# Fitting a minibinder to a Leptospiraceae aspartyl protease

How do you bind a surface where charged and greasy side chains lie side by side? This site on an aspartyl protease from Leptospiraceae mixes acids and arginines with leucines and valines. Covering nonpolar groups is generally favorable, while stripping water from polar ones costs energy that new partners must repay.

The target, possibly a single domain of the protein: MGKIMQAAQVINYADTLAQKKLAELTVDFLVDTGAAMLCMPIDLIEKLGLTERSRREVITANGKVQRRVFSPVRIIVNDRDADMNVMELPIGTPPQMGYLVLETLDLYPDPKNQRLTGNPAHDGKMVVDLL

The starting binder, 94 residues long: SKEEKKDKIMLLIHLLGEEVFKVPGITEEEMYNILKKYALEIIDVLGVDKKKGEKLFEEHAKEVDIPENIKKQPEDFAQLFMVRFTKKLILKYN

Co-folded model of the target and the binder:
């Protein structure tokens, strides 16, 4: 039905000038279950000070391309967090939150109401909090 | 602590992806062996009985339904597999 946009805070707790402050941004992510990873355009990656870790080949509408994968951010959505590597996107491409991010945060898309919901099986709580 | 267990599990799933990425042309047998290795570590982190955890792993491996386009990216397949397995462990044995 509708597209889902989800605001999240992303923090580089590992690679930055962490003597006093961590690099952080609040980003509106397009929820895109066709993508696996957390993805951000390179200008946001540079603002966060992330470092390249690897490269992977991905299939786009225009064929196969190489995308850099960067060091993790801590991503925070409401009361949930996880550490996720970030794959680059071209400048001007909307940031994207892929299915691995949703699964890790135990979030479920509700396209009808254009939102993410918690896991219904345990009253909307993140599964790891049940430990 | 819960936070320590969560952090260890997230690290294990990250390392799983890296290990799978390093095996070009990974076979089903190689994938299964790597998945089982990391699953056993996660079972241990969660304090689940090893036999019960292994049985759940075998059931998960037989029933998991991952889309074909994801299977073409072995590291994504492995990480999704393990995230889902971890959730099953927590929900069933916590």
């Amino acid at each position: 039905m509708g597209k889902i946009m989800q605001a999240a805070q992303v923090i580089n707790y590992a690679d930055t000038l962490a003597q006093k402050k961590l690099a952080e941004l609040t980003v509106d992510f397009l929820v895109d279950t066709g993508a696996a990873m957390l993805c951000m355009p390179i200008d946001l990656i540079e603002k966060l000070g992330l470092t390249e870790r690897s490269r992977r080949e991905v299939i786009t509408a225009n064929g196969k391309v190489q995308r850099r994968v960067f060091s993790p951010v801590r991503i925070i959505v409401n009361d949930r967090d996880a550490d996720m590597n970030v794959m680059e996107l071209p400048i001007g491409t909307p940031p994207q939150m892929g299915y691995l991010v949703l699964e890790t945060l135990d979030l479920y898309p509700d396209p009808k109401n254009q939102r993410l919901t918690g896991n219904p099986a345990h009253d909307g709580k993140m599964v790891v909090d049940l430990l | 602590s819960k936070e320590e267990k969560k952090d260890k599990i997230m690290l294990l799933i990250h390392l799983l992806g890296e290990e799978v990425f390093k095996v070009p042309g990974i076979t089903e047998e190689e994938m299964y062996n790597i998945l089982k290795k990391y699953a056993l570590e996660i079972i241990d982190v969660l304090g689940v009985d090893k036999k019960k955890g292994e049985k759940l792993f075998e059931e998960h491996a037989k029933e998991v339904d991952i889309p074909e386009n994801i299977k073409k990216q072995p590291e994504d397949f492995a990480q999704l597999f393990m995230v889902r397995f971890t959730k099953k462990l927590i929900l069933k044995y916590n």

Every structure and outcome here is computed, with no measured affinity to back it. Each candidate makes one replacement in the baseline, the best binder so far.

## K87R

What happens when arginine replaces lysine at position 87, in the binder's fifth helix?

Prediction: K87R comes out behind, and the baseline stands. Either side chain forms salt bridges with target E103 and D106, hydrogen-bonds to the E103 backbone and rests against V127. Elsewhere, binder F21 settles against target R55, and binder E3 no longer lies near the like charge of target D81. These contacts do not explain the loss.

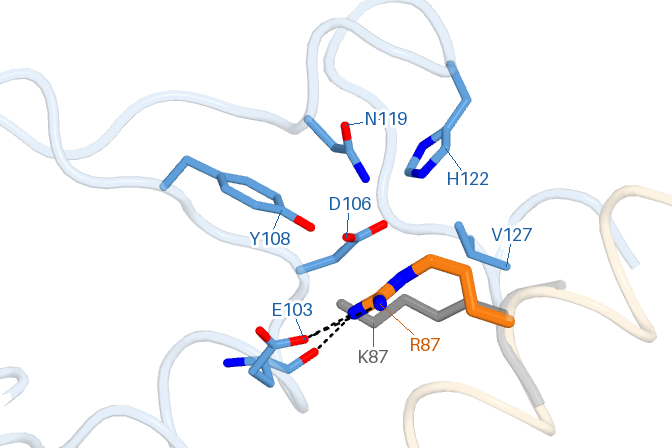
K87R, with the old side chain in gray, the new one in orange, and target residues including E103, D106 and V127 in blue. These views use one predicted model apiece and draw its polar contacts as dashes; the text goes by what most predictions agree on, which may be fewer bonds.

## F21H

How does histidine compare with phenylalanine at position 21, in the binder's first helix?

Prediction: F21H comes out ahead and becomes the baseline. Phenylalanine only grazes target R55, and histidine only grazes S54 and R55. Binder R84 gains packing against target E103, while binder I70 loses it against target Y99. With so little contact at position 21, the cause is uncertain, though a polar ring may suit the rim of the interface better.

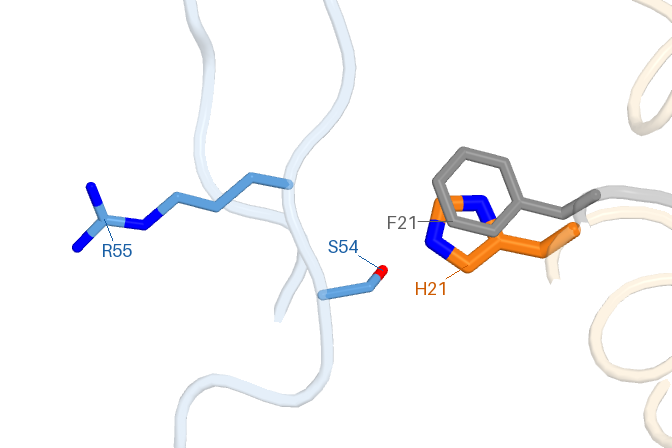
F21H beside target S54 and R55.

## K2F

Suppose phenylalanine replaces the lysine near the start of the binder's first helix. What do you expect?

Prediction: Affinity is predicted to be lower with K2F, so lysine stays. Lysine lies against target L131, whereas the ring reaches V128 and D129 as well, and binder H14 gains a hydrogen bond to the backbone of target D83. Broader contact may fail to repay the removal of a positive charge near the target's acidic D129.

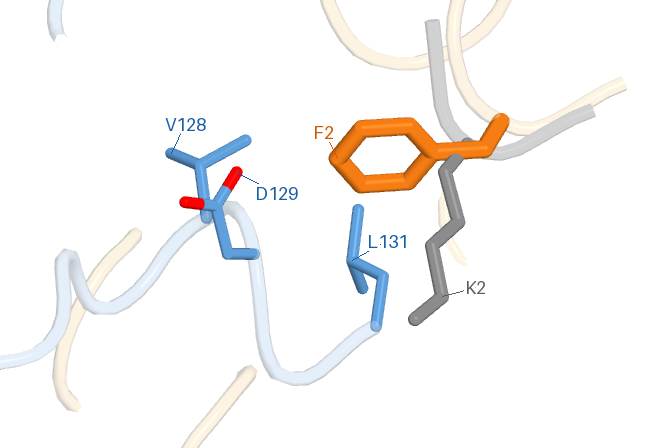
K2F with target V128, D129 and L131.

## Q73W

What does tryptophan do in place of glutamine 73, in the loop before the binder's fifth helix?

Prediction: Q73W comes out behind and is dropped. Glutamine hydrogen-bonds to the backbone of target E57, while tryptophan merely brushes R56, E57 and V58. The likely cost is a polar interaction given up for a bulky ring that finds little to lie against.

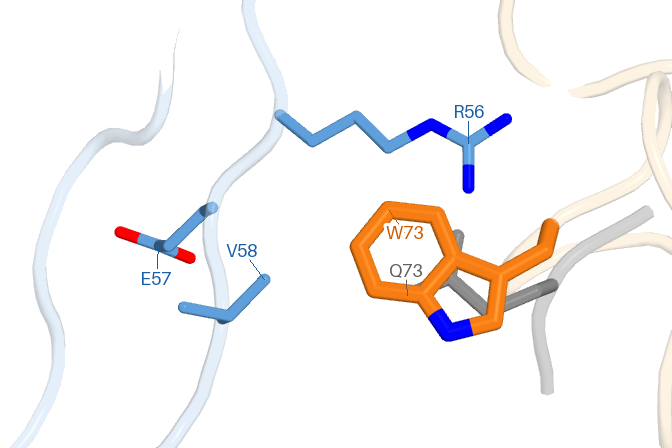
Q73W alongside target R56, E57 and V58.

## L80Y

Leucine or tyrosine: which suits position 80 in the binder's fifth helix?

Prediction: L80Y has lower predicted affinity, and the baseline keeps leucine. Both residues sit against target Y99, L100 and E103, and tyrosine adds a hydrogen bond to Y99. Binder P67 and I70 also gain contact with target Y99, and binder N69 bonds to the backbone of target G34. The added contacts leave the result unexplained, although fitting a larger, more polar side chain here may carry a cost.

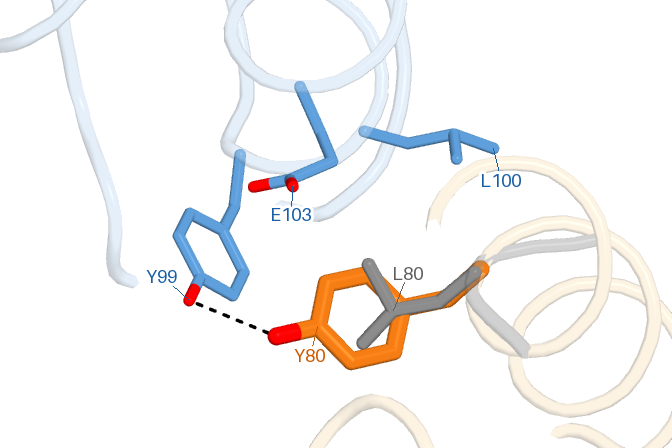
L80Y with target Y99, L100 and E103.

## H14L

What follows when histidine 14, in the binder's first helix, becomes leucine?

Prediction: With higher predicted affinity, H14L joins F21H in the baseline. Histidine's hydrogen bond to target N85 gives way to leucine nestling against P72, D83 and M84. Binder K6 and M10 gain packing against target D81 and A82, respectively. Binder D7, however, now lies near the like charge of target D83, and binder R84 loses its packing against target E103. Nonpolar contact around the proline and methionine plausibly outweighs these costs.

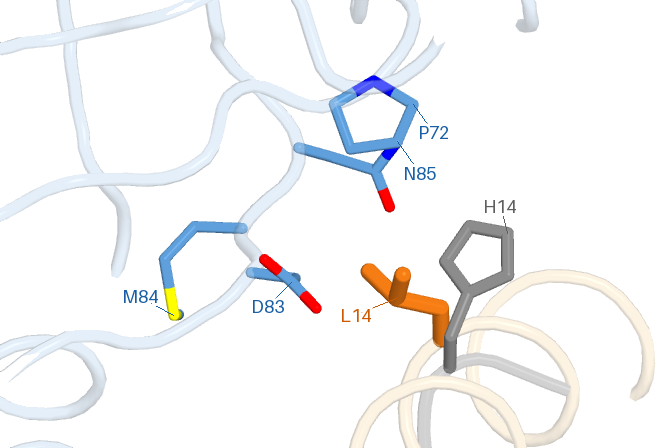
H14L among target P72, D83, M84 and N85.

## L46V

How does the binder respond when leucine 46, in its second helix, is shortened to valine?

Prediction: L46V comes out about level and is not kept. Both side chains meet target L131, suggesting that either nonpolar shape serves. Binder N94 gains a hydrogen bond to the backbone of target L130, while binder K87 loses packing against target D106.

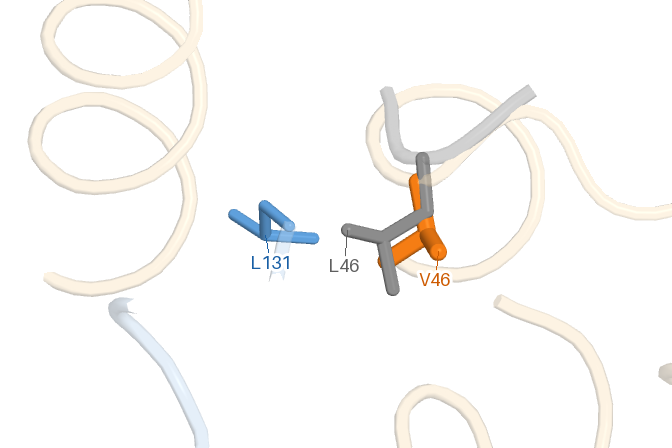
L46V next to target L131.

## E75V

What if valine takes the place of glutamate 75 in the binder's fifth helix?

Prediction: E75V leaves predicted affinity about the same, and glutamate remains. In the baseline, glutamate leans on target R56, which valine scarcely reaches. That contact seems dispensable, perhaps because binder D76 already offers the arginine an acidic partner.

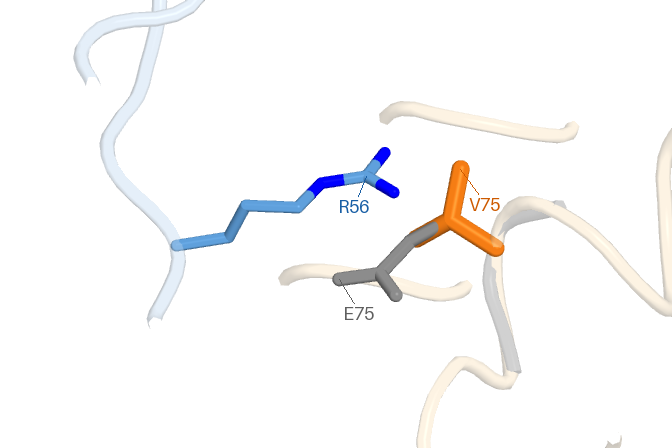
E75V near target R56.

## K87R on the F21H/H14L baseline

How does arginine at position 87 of the fifth helix fare in the present binder?

Prediction: This time K87R runs about even, and lysine is retained. Arginine preserves the salt bridges to target E103 and D106, the backbone hydrogen bond and the V127 contact, losing only packing against D106. The same replacement can thus fare differently on different baselines, though it helps on neither.

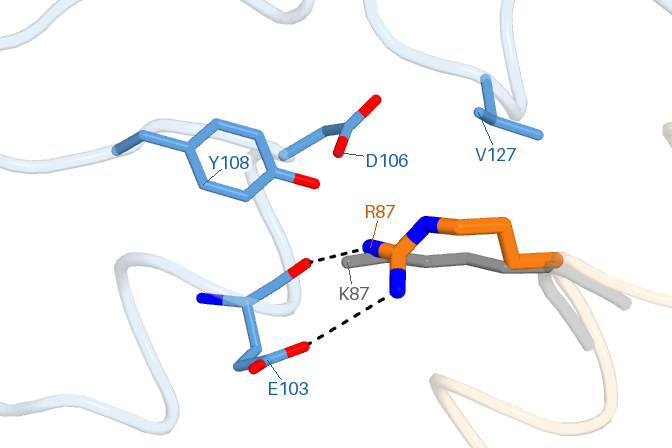
K87R with target E103, D106, Y108 and V127.

## L91S

What comes of exchanging leucine 91, late in the binder's fifth helix, for serine?

Prediction: L91S is neither clearly ahead nor behind, so the baseline holds. Leucine rests on target H122, while the small, polar serine only skims H122 and V127. This packing apparently contributes little.

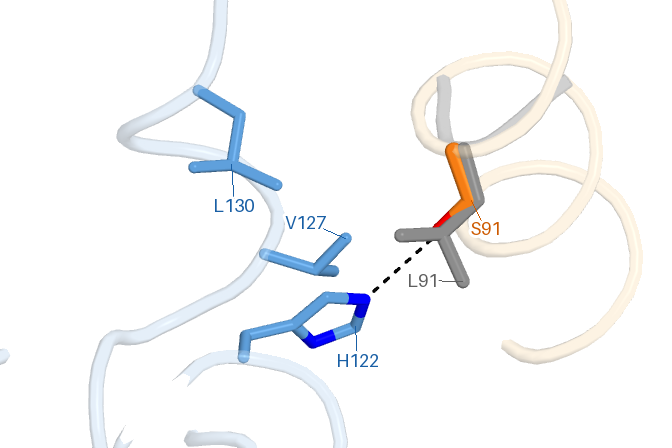
L91S near target H122, V127 and L130.

## H21A

Where does the binder stand if histidine 21, in its first helix, is trimmed to alanine?

Prediction: H21A roughly ties with the baseline, which keeps histidine. The ring now lies against target S54, and alanine hardly reaches it. Since alanine does about as well, the earlier gain probably owes more to removing phenylalanine than to any particular histidine contact.

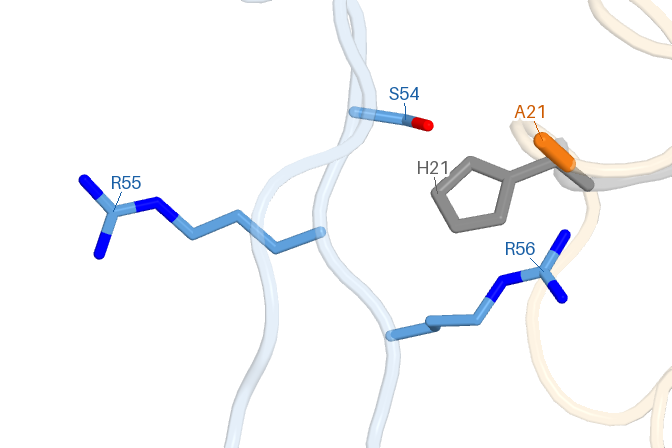
H21A beside target S54, R55 and R56.

## V83H

What would you expect from histidine in place of valine 83, midway along the binder's fifth helix?

Prediction: Modelled affinity is essentially unchanged, and V83H is set aside. Valine contacts target E103, whereas histidine leans on T104 and hydrogen-bonds to it. Binder R84 gains packing against target E103, but binder K6, L80 and L91 lose theirs against target D81, Y99 and H122, respectively. The gains and losses may cancel.

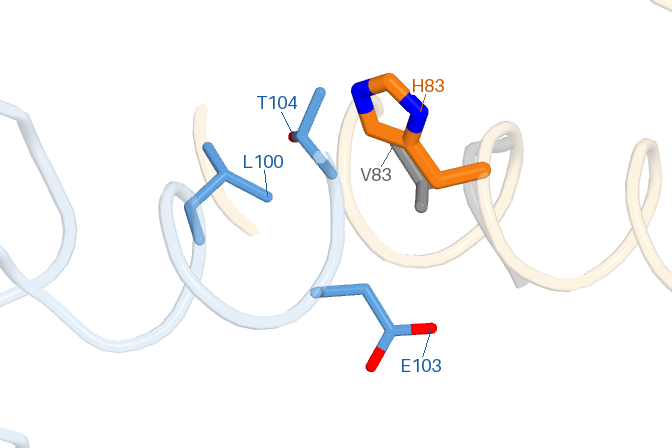
V83H with target L100, E103 and T104.

## K6V

How does valine compare with lysine at position 6 of the binder's first helix?

Prediction: K6V comes out about even, leaving lysine in place. Valine keeps the contact with target V128 but gives up the salt bridge, backbone hydrogen bond and packing with D81. Binder N94 gains a hydrogen bond to the backbone of target L130. That may compensate, or the salt bridge may earn little more than it costs to pull its charges from water.

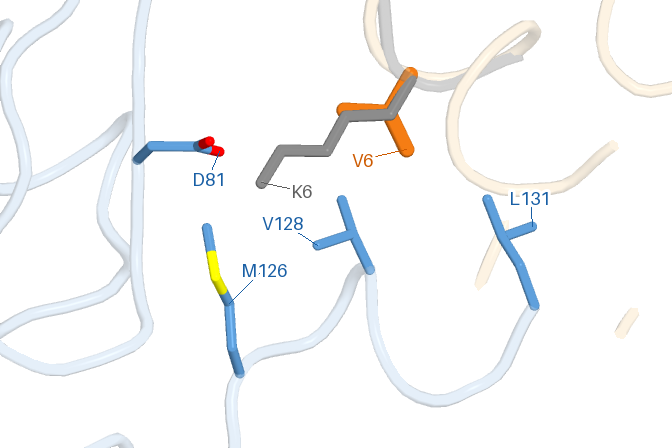
K6V with target D81, M126, V128 and L131.

## L14N

What happens when asparagine replaces leucine 14 in the binder's first helix?

Prediction: L14N falls behind, and leucine is carried forward. Close packing against target P72, D83 and M84 dwindles to glancing contact with P72, D83 and N85. Histidine and asparagine both trail leucine, which suggests that this patch prefers a nonpolar side chain.

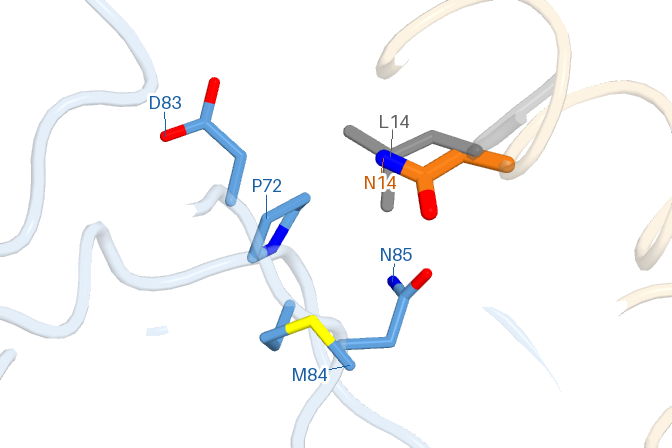
L14N among target P72, D83, M84 and N85.

## K87Y

What does the binder make of tyrosine instead of lysine 87 in its fifth helix?

Prediction: K87Y has about the same predicted affinity and is not adopted. The salt bridges to target E103 and D106 disappear, but tyrosine still lies against D106 and V127 and bonds to the backbone of T104 instead of E103. Binder L91 loses its packing against target H122. Positive charge therefore appears optional at binder position 87.

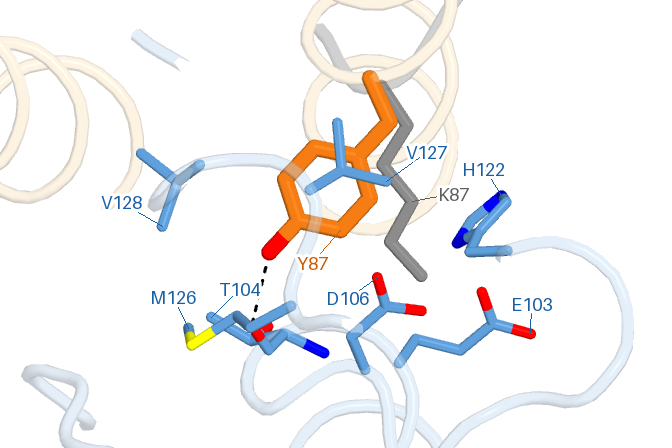
K87Y with target residues including E103, T104, D106 and V127.

## K5R

Lysine or arginine: which suits position 5 in the binder's first helix?

Prediction: K5R comes out roughly level, so the baseline is unchanged. Each side chain makes only faint contact with target L131 and carries the same charge, so the interface probably sees little difference.

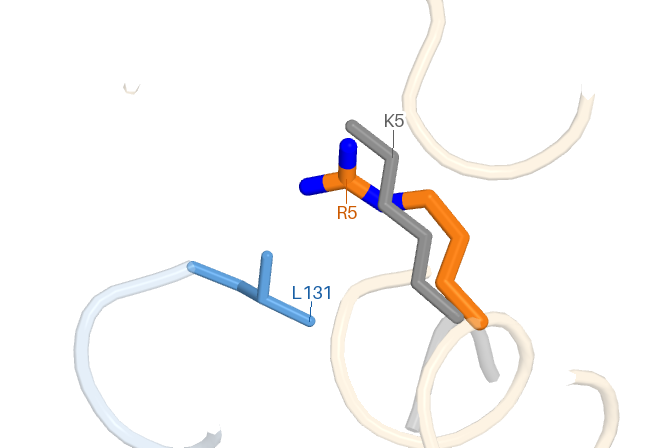
K5R near target L131.

## What this target wants from a binder

The best design overall is F21H/H14L, which comes out far ahead of the start in the prediction and has a confidently modelled interface.

Its sequence: SKEEKKDKIMLLILLLGEEVHKVPGITEEEMYNILKKYALEIIDVLGVDKKKGEKLFEEHAKEVDIPENIKKQPEDFAQLFMVRFTKKLILKYN

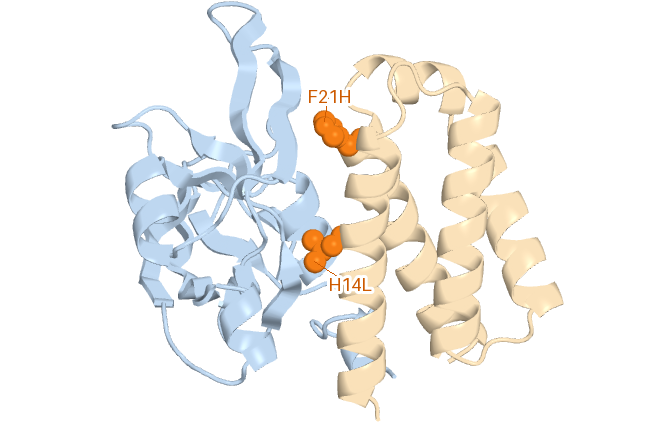
The whole final complex, with the target in pale blue, the binder in pale orange and the F21H/H14L side chains as orange spheres.

The binder's first and fifth helices carry most of the interface. In the first, the predictions favor nonpolar leucine at position 14, against target P72, D83 and M84, and histidine or alanine at position 21. They also favor lysine at binder position 2 near the target's C terminus, glutamine at 73 bonding to the backbone of target E57, and leucine at 80 against target Y99, L100 and E103.

Salt bridges accompany this packing. Binder D7, E18, D76 and R84 pair with target R74, R53, R56 and E103, respectively, though no candidate tests their worth. Binder K6 and K87 can each give up their charge with little predicted effect, and binder positions 5, 46, 75, 83 and 91 tolerate the single replacements tried.

On the binder, the predictions argue against histidine or asparagine at 14, phenylalanine at 2 or 21, tryptophan at 73 and tyrosine at 80, and they give no reason to choose arginine at 87. They favor compact nonpolar side chains on the target's greasy patches, with polar or small residues around the rim.